# Point mutations in a minibinder against starvation-inducible DNA-binding protein

Target sequence: MLDPSRAGDPGLAVTELSDSLNRLLADVFALYLKTKNFHWHMSGPHFRDYHLMLDEQSDQIFAITDDIAERVRKIGGTTLRSIGNIARLQRLRDNDEESVTPHAMLRELHADNLALVAAMLESHDLCDDHADVATASLLENWIDEAQRRAWFLAEAAK

Starting minibinder, 87 residues: VQKEIARYQRVLAKVRRQVAALLQSGREHGNEGSPQYQAERARLRGRLRRNRKYIEAFKAANPGNASAQRQLAALLRQIEEMLRQLQ

Modelled complex:
């Protein structure tokens, strides 16, 4: 559990960490939906491989939503309550285009997973700055998972 | 007090290595204009500004401790130098 007396402001660590994790949670929900969107609309000569890969990636992405939200609650913060909260906080861009080619889908998801890694590294720095080792440990696993997703997407898009 | 100062020292030592690595990359590869370089520079500057605020607050909270005041002032000078290097 965080020591709120550190750095001279007991509530600052909880506020900053909760804000950081809530922005990640919004991005994770947004990425989940986009990955499912591209999974549903996948086509082409590599349909089976891409369709199955994106389904697996979407499951992995969704699986961490509860972990992020509950970590915010465990450290004493509050978390997202609605689709409106997600929409206001997400940094990843939606893709509502009527037609996206399979190659473009893979490249966009590749870029999004790398953006998520960068955001998670920022949150990890914040954890170090507040000595939140448990959140840092969770982020390290999620970073590795996102980098593996990016690796598969990059190879598939060659 | 000393445990907190030691923690700030460890964090800044880590950031110093990251700053040095970024600046070395710029010298060796000429990549200062790349999006990757710019993103890392922004991240390090943000982290330095955040720790400046923490250390300033901690220094203000311990005004009667002359040894802590000197050590914290030294850390603030290191932060300002790294921010200058990253301009």
């Amino acid at each position: 559990m965080l020591d709120p007396s550190r750095a001279g402001d007991p509530g600052l660590a909880v506020t900053e960490l909760s804000d950081s994790l809530n922005r990640l949670l919004a991005d994770v929900f947004a990425l989940y939906l986009k990955t499912k969107n591209f999974h549903w609309h996948m086509s082409g000569p590599h349909f089976r491989d891409y369709h199955l890969m994106l389904d697996e990636q979407s499951d992995q992405i969704f699986a961490i939503t509860d972990d992020i939200a509950e970590r915010v609650r465990k450290i004493g913060g509050t978390t997202l309550r609605s689709i409106g909260n997600i929409a206001r906080l997400q940094r990843l861009r939606d893709n509502d285009e009527e037609s996206v080619t399979p190659h473009a889908m893979l490249r966009e998801l590749h870029a999004d997973n790398l953006a998520l890694v960068a955001a998670m590294l920022e949150s990890h720095d914040l954890c170090d700055d507040h000595a939140d080792v448990a959140t840092a440990s969770l982020l390290e696993n999620w970073i590795d998972e996102a980098q593996r997703r990016a690796w598969f997407l990059a190879e598939a898009a060659k | 007090v000393q445990k907190e100062i030691a923690r700030y020292q460890r964090v800044l030592a880590k950031v110093r290595r990251q700053v040095a690595a970024l600046l070395q990359s710029g010298r060796e590869h000429g990549n200062e204009g790349s999006p990757q370089y710019q993103a890392e520079r922004a991240r390090l500057r943000g982290r330095l500004r955040r720790n400046r605020k923490y250390i300033e607050a901690f220094k203000a909270a311990n005004p009667g401790n002359a040894s802590a005041q000197r050590q914290l002032a030294a850390l603030l000078r290191q932060i300002e130098e790294m921010l200058r290097q990253l301009q």

The site on starvation-inducible DNA-binding protein was largely acidic. It comprised a helical stretch bearing E122, D125, L126, D128, D129 and H130, the nearby helical residues L12 and E16, and a loop containing R6, A7 and D9. The binder faced it with helices 1 and 2.

All structures and effects on binding were computed rather than measured. Each design was made from, and compared with, the best design so far, termed the incumbent.

## Design 1: R47N

Binder R47, in helix 2, packed against target D125 and formed salt bridges with D125, D128 and D129. Predicted affinity with R47N was compromised. The variant could not be placed reliably on the target, probably because a short, neutral amide cannot replace arginine's reach and charge among clustered aspartates.

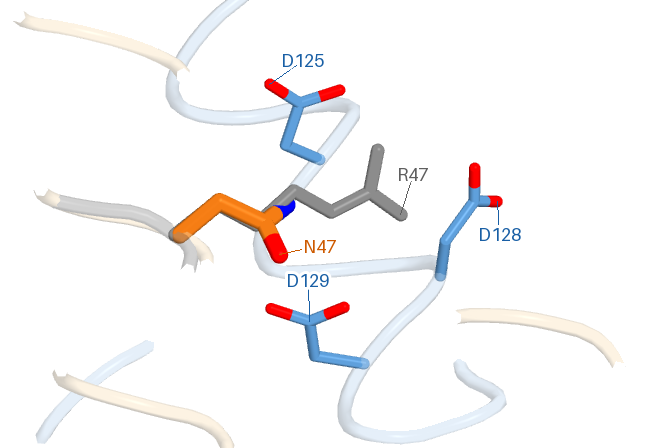
R47N laid onto the earlier pose, with the old side chain gray, the new one orange and target D125, D128 and D129 blue. Throughout, dashed lines are the polar contacts of just the one model drawn; the text counts only contacts that most of the models share.

## Design 2: R50K

Binder R50, in helix 2, lay against target L126 and paired with D129. On evaluation, the R50K binder was predicted to bind more weakly than the incumbent. Its position was uncertain. Since lysine retains the charge, arginine's flat, hydrogen-bonding guanidinium group may have mattered.

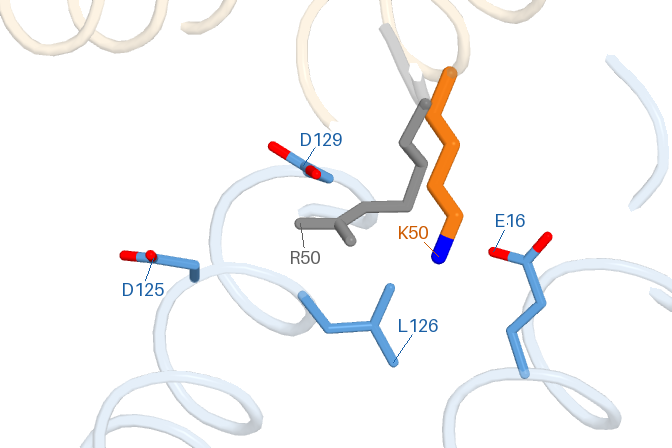
R50K with target E16, D125, L126 and D129.

## Design 3: R47L

Leucine replaced the binder arginine that bridged target D125, D128 and D129. With R47L, the binder was expected to hold the target less firmly. No dependable pose emerged. Leucine suits a helix, but presumably left these carboxylates without a polar partner.

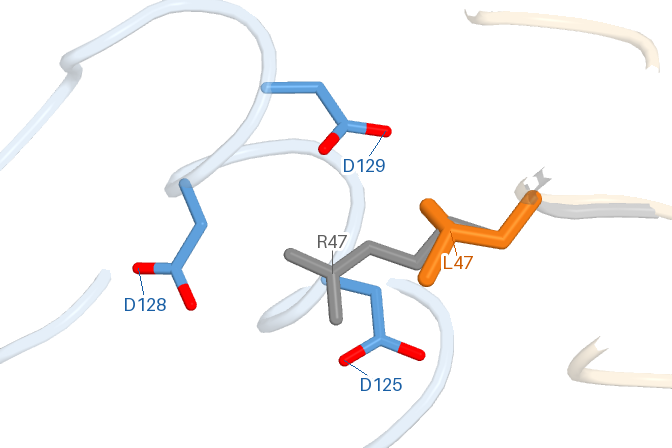
R47L laid onto the earlier pose, with target D125, D128 and D129.

## Design 4: R43V

Binder R43, in helix 2, rested on target E122 and formed a salt bridge with D125. Given R43V, the binder was predicted to bind worse. The modelled arrangement was unreliable. Valine cannot form that salt bridge, which the starting design may have needed.

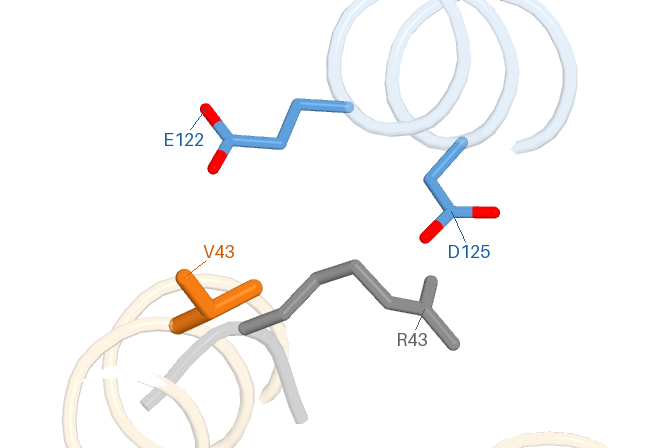
R43V with target E122 and D125.

## Design 5: R47K

This mutation kept a positive charge where binder R47 met target D125, D128 and D129. The complex bearing R47K was computed to be looser than the incumbent's. Its contacts could not be assigned with confidence. Charge alone seemed insufficient, perhaps because lysine's amine spans neighbouring carboxylates less readily than guanidinium does.

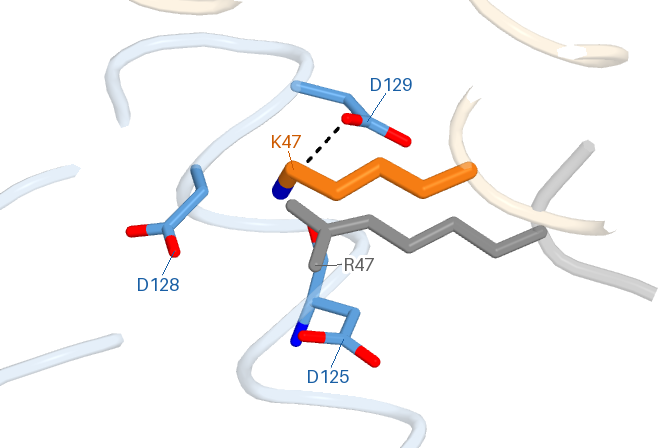
R47K with target D125, D128 and D129.

## Design 6: R50H

Histidine replaced binder R50, which contacted target L126 and D129. Modelled affinity for R50H was reduced. No well-defined pose was obtained. Shorter and mostly uncharged, histidine was probably a poor partner for target D129.

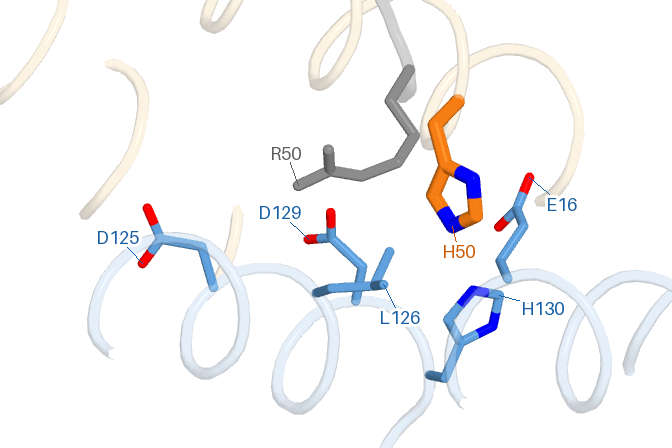
R50H with target E16, D125, L126, D129 and H130.

## Design 7: N51R

Binder N51, in helix 2, hydrogen-bonded to target D129. Evaluation of N51R predicted weaker binding than the incumbent's. The binding geometry remained unresolved. Despite its complementary charge, another arginine may have crowded binder R47 and R50, which already engaged that aspartate.

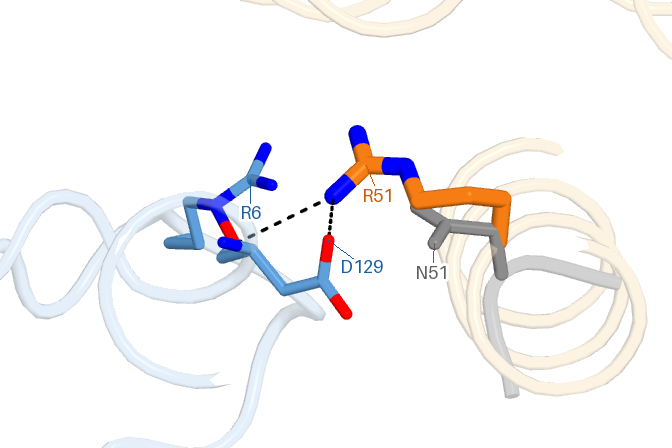
N51R with target R6 and D129.

## Design 8: Y54K

Binder Y54, in helix 2, packed against target L12, E16 and H130 and hydrogen-bonded to E16 and H130. With Y54K, the modelled binder held the target less firmly. It had no trustworthy placement, plausibly because flexible lysine lacks the ring's packing surface. The starting design remained the incumbent.

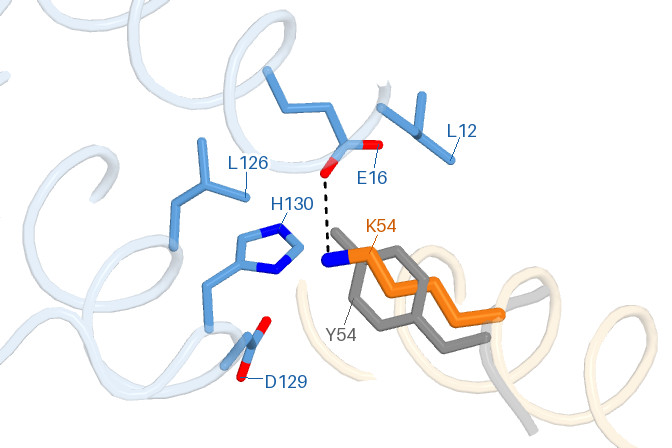
Y54K with target L12, E16, L126, D129 and H130.

## Design 9: E40D

Binder E40, in helix 2, had no persistent contact with the target. Given E40D, the binder was predicted to bind better, and it became the incumbent. D40 also made no lasting contact, although binder R43 gained packing against target L121. The shorter acid may have influenced that nearby arginine, but the contacts did not establish a cause.

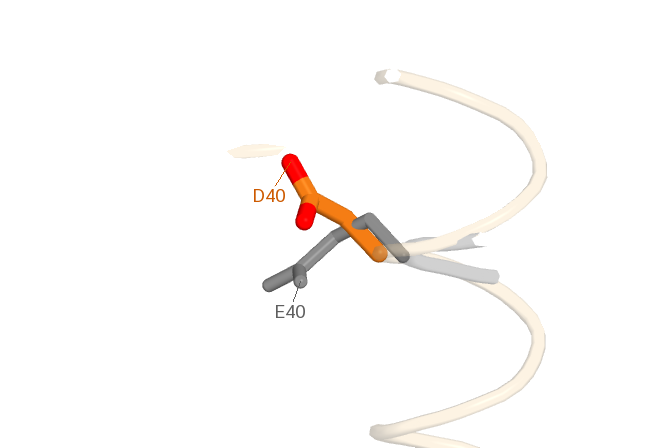
E40D, with no target residue close enough to be drawn.

## Design 10: R47N

In the E40D background, binder R47 packed against target D125 and D129 and formed salt bridges with both and with D128. The complex bearing R47N was predicted to be looser than the incumbent's. N47 retained only packing against D125. The binder shifted, bringing its R43 against target D125 and its Y54 against D129, which apparently did not compensate for the lost salt bridges.

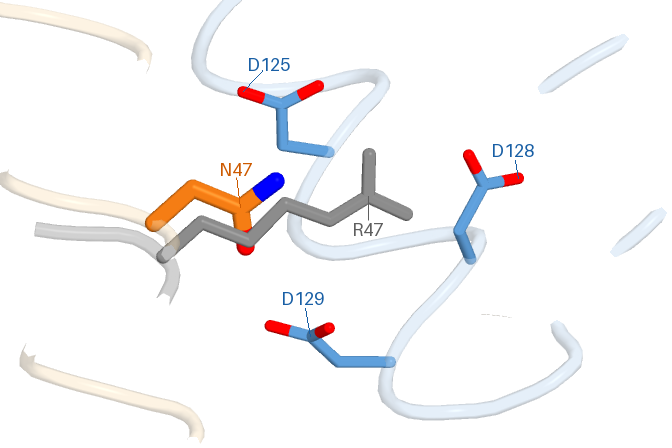
R47N with target D125, D128 and D129.

## Design 11: A61K

Binder A61, in helix 2, had no regular partner on the target. Predicted affinity with A61K was essentially unaltered, and the mutation was not kept. K61 found no partner either, consistent with a position outside the interface.

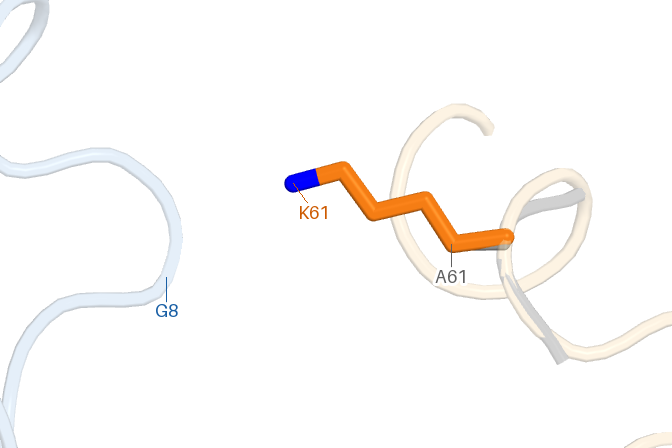
A61K with target G8.

## Design 12: R7V

Binder R7, in helix 1, hydrogen-bonded to the backbone of target D129. On evaluation, the R7V binder was expected to bind about as strongly as the incumbent, which was retained. In a shifted pose, binder V7 and Y8 packed against target R6, and binder F58 against target A7. This packing may have offset the lost hydrogen bond.

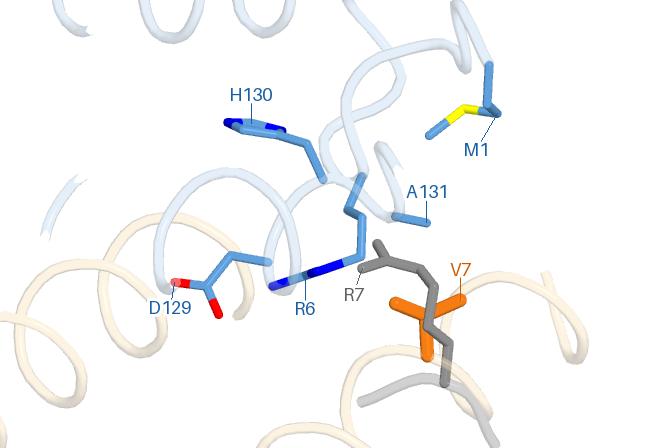
R7V with target M1, R6, D129, H130 and A131.

## Design 13: R43V

With E40D present, binder R43 lay against target L121 and paired with D125. With R43V added, the binder was predicted to hold the target more firmly, and the double mutant became the incumbent.

V43 made no sustained contact, and the binder moved. Its E4 gained a salt bridge with target R6. Its R7 transferred a backbone hydrogen bond from target D129 to D128 and approached the like-charged R6, while its K14 and R47 lost their salt bridges with D128. Because the same mutation was unfavourable in design 4, its effect appeared to depend on E40D, which perhaps made an alternative pose accessible.

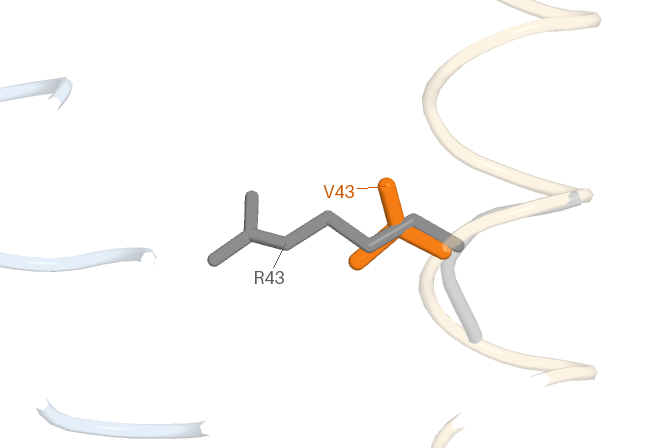
R43V, with the old binder laid onto the new pose and no target residue near enough to draw.

## Design 14: A61K

Binder A61 still lacked a steady target contact in the double mutant. Given A61K, this binder was predicted to bind worse, so the mutation was dropped. K61 also lacked a partner, while binder Y54 gained packing against target A7. These contacts did not explain the difference from design 11.

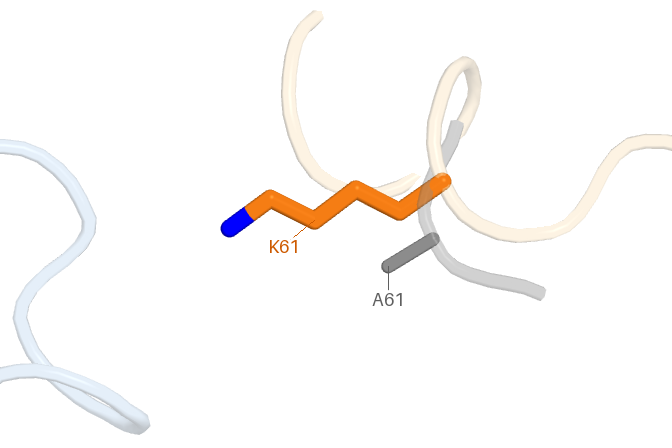
A61K, with no target residue within drawing range.

## Design 15: K53Y

Binder K53, in helix 2, formed a salt bridge with D9 in the target loop. The complex bearing K53Y was computed to be far looser than the incumbent's. No reliable pose was found. Tyrosine removed the positive charge and added bulk beside the loop, and either change could have contributed.

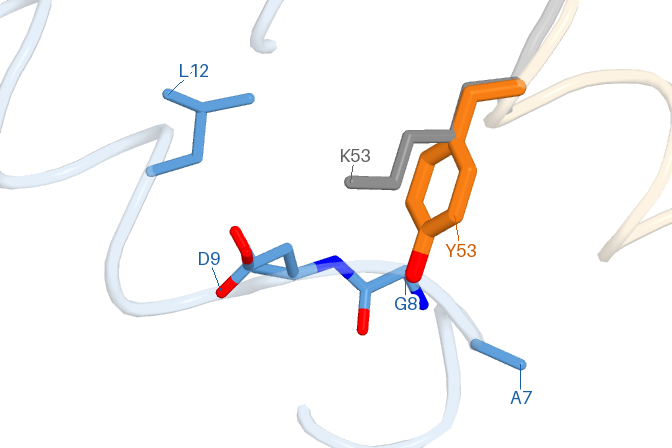
K53Y laid onto the earlier pose, with target A7, G8, D9 and L12.

## Design 16: E4Q

Binder E4, in helix 1, formed a salt bridge with target R6. Predicted affinity with E4Q was severely compromised, and the incumbent stood. Q4 only grazed R6, and the pose changed. Binder V11 lost its packing against target D128, binder Q18 its hydrogen bond to D125, and binder R50 its salt bridge with E16. Meanwhile, binder K14 and R47 regained salt bridges with target D128, and binder Y54 hydrogen-bonded to E16. As glutamine resembles glutamate in size, the negative charge probably helped to set the binder's orientation.

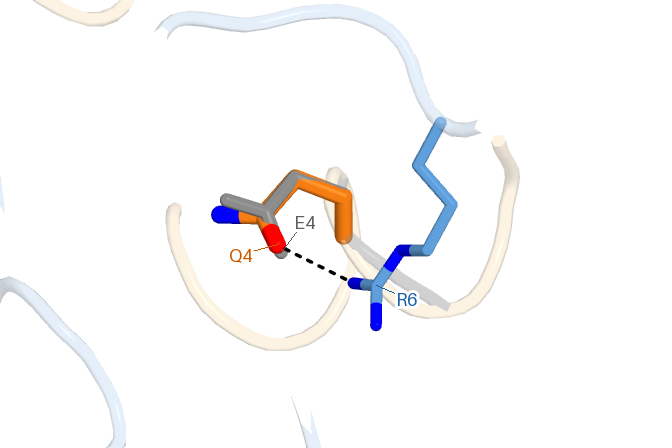
E4Q with target R6, the old binder laid onto the new pose.

## Design 17: R49E

Binder R49, in helix 2, did not consistently touch the target. Evaluation of R49E predicted stronger binding than the incumbent's, and the mutation was kept. E49 likewise had no stable target partner, so the contacts did not explain the gain. The charge reversal may have eased repulsion within this arginine-rich helix.

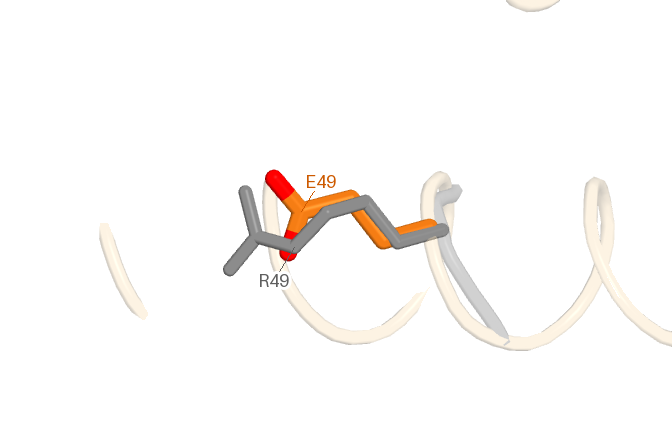
R49E, with no target residue close enough to be shown.

## The best design and the target's preferences

The best design carried E40D, R43V and R49E. It was predicted to bind far better than the starting design, with a confidently modelled interface.

Final sequence: VQKEIARYQRVLAKVRRQVAALLQSGREHGNEGSPQYQADRAVLRGRLERNRKYIEAFKAANPGNASAQRQLAALLRQIEEMLRQLQ

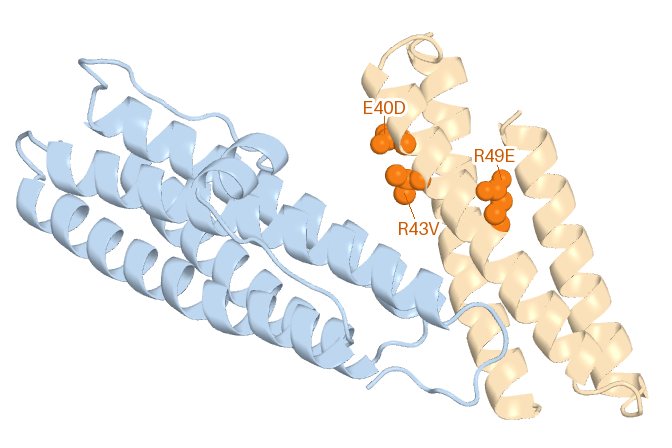
The final complex, with the target pale blue, the binder pale orange and the side chains changed by E40D, R43V and R49E as orange spheres.

The predictions favoured arginine at binder positions 47 and 50, facing the acidic centre of the site. In the final model, R47 paired with target D125 and D129, while R50 paired with target E16 and D129 and packed against L126 and H130. Beside them, the predictions preferred a small hydrogen-bonding side chain, binder N51, for target D129, and an aromatic one, binder Y54, for target A7 and H130.

Complementary charges were also favoured at the target loop: binder E4 for target R6, and binder K53 for target D9. Replacing either caused the largest predicted losses. Binder V11, K14 and Q18 added contacts with target D128 or D125, but were never mutated.

The predictions argued against shortening or neutralising the central arginines, even exchanging them for lysine, and against arginine at position 51 or lysine at 54. Lysine at 61 brought no benefit, so an acidic site did not simply reward more positive charge. The favoured D40, V43 and E49 made no steady target contact, and valine at 43 helped only once D40 was present, suggesting that such peripheral mutations are best judged in the background that will carry them.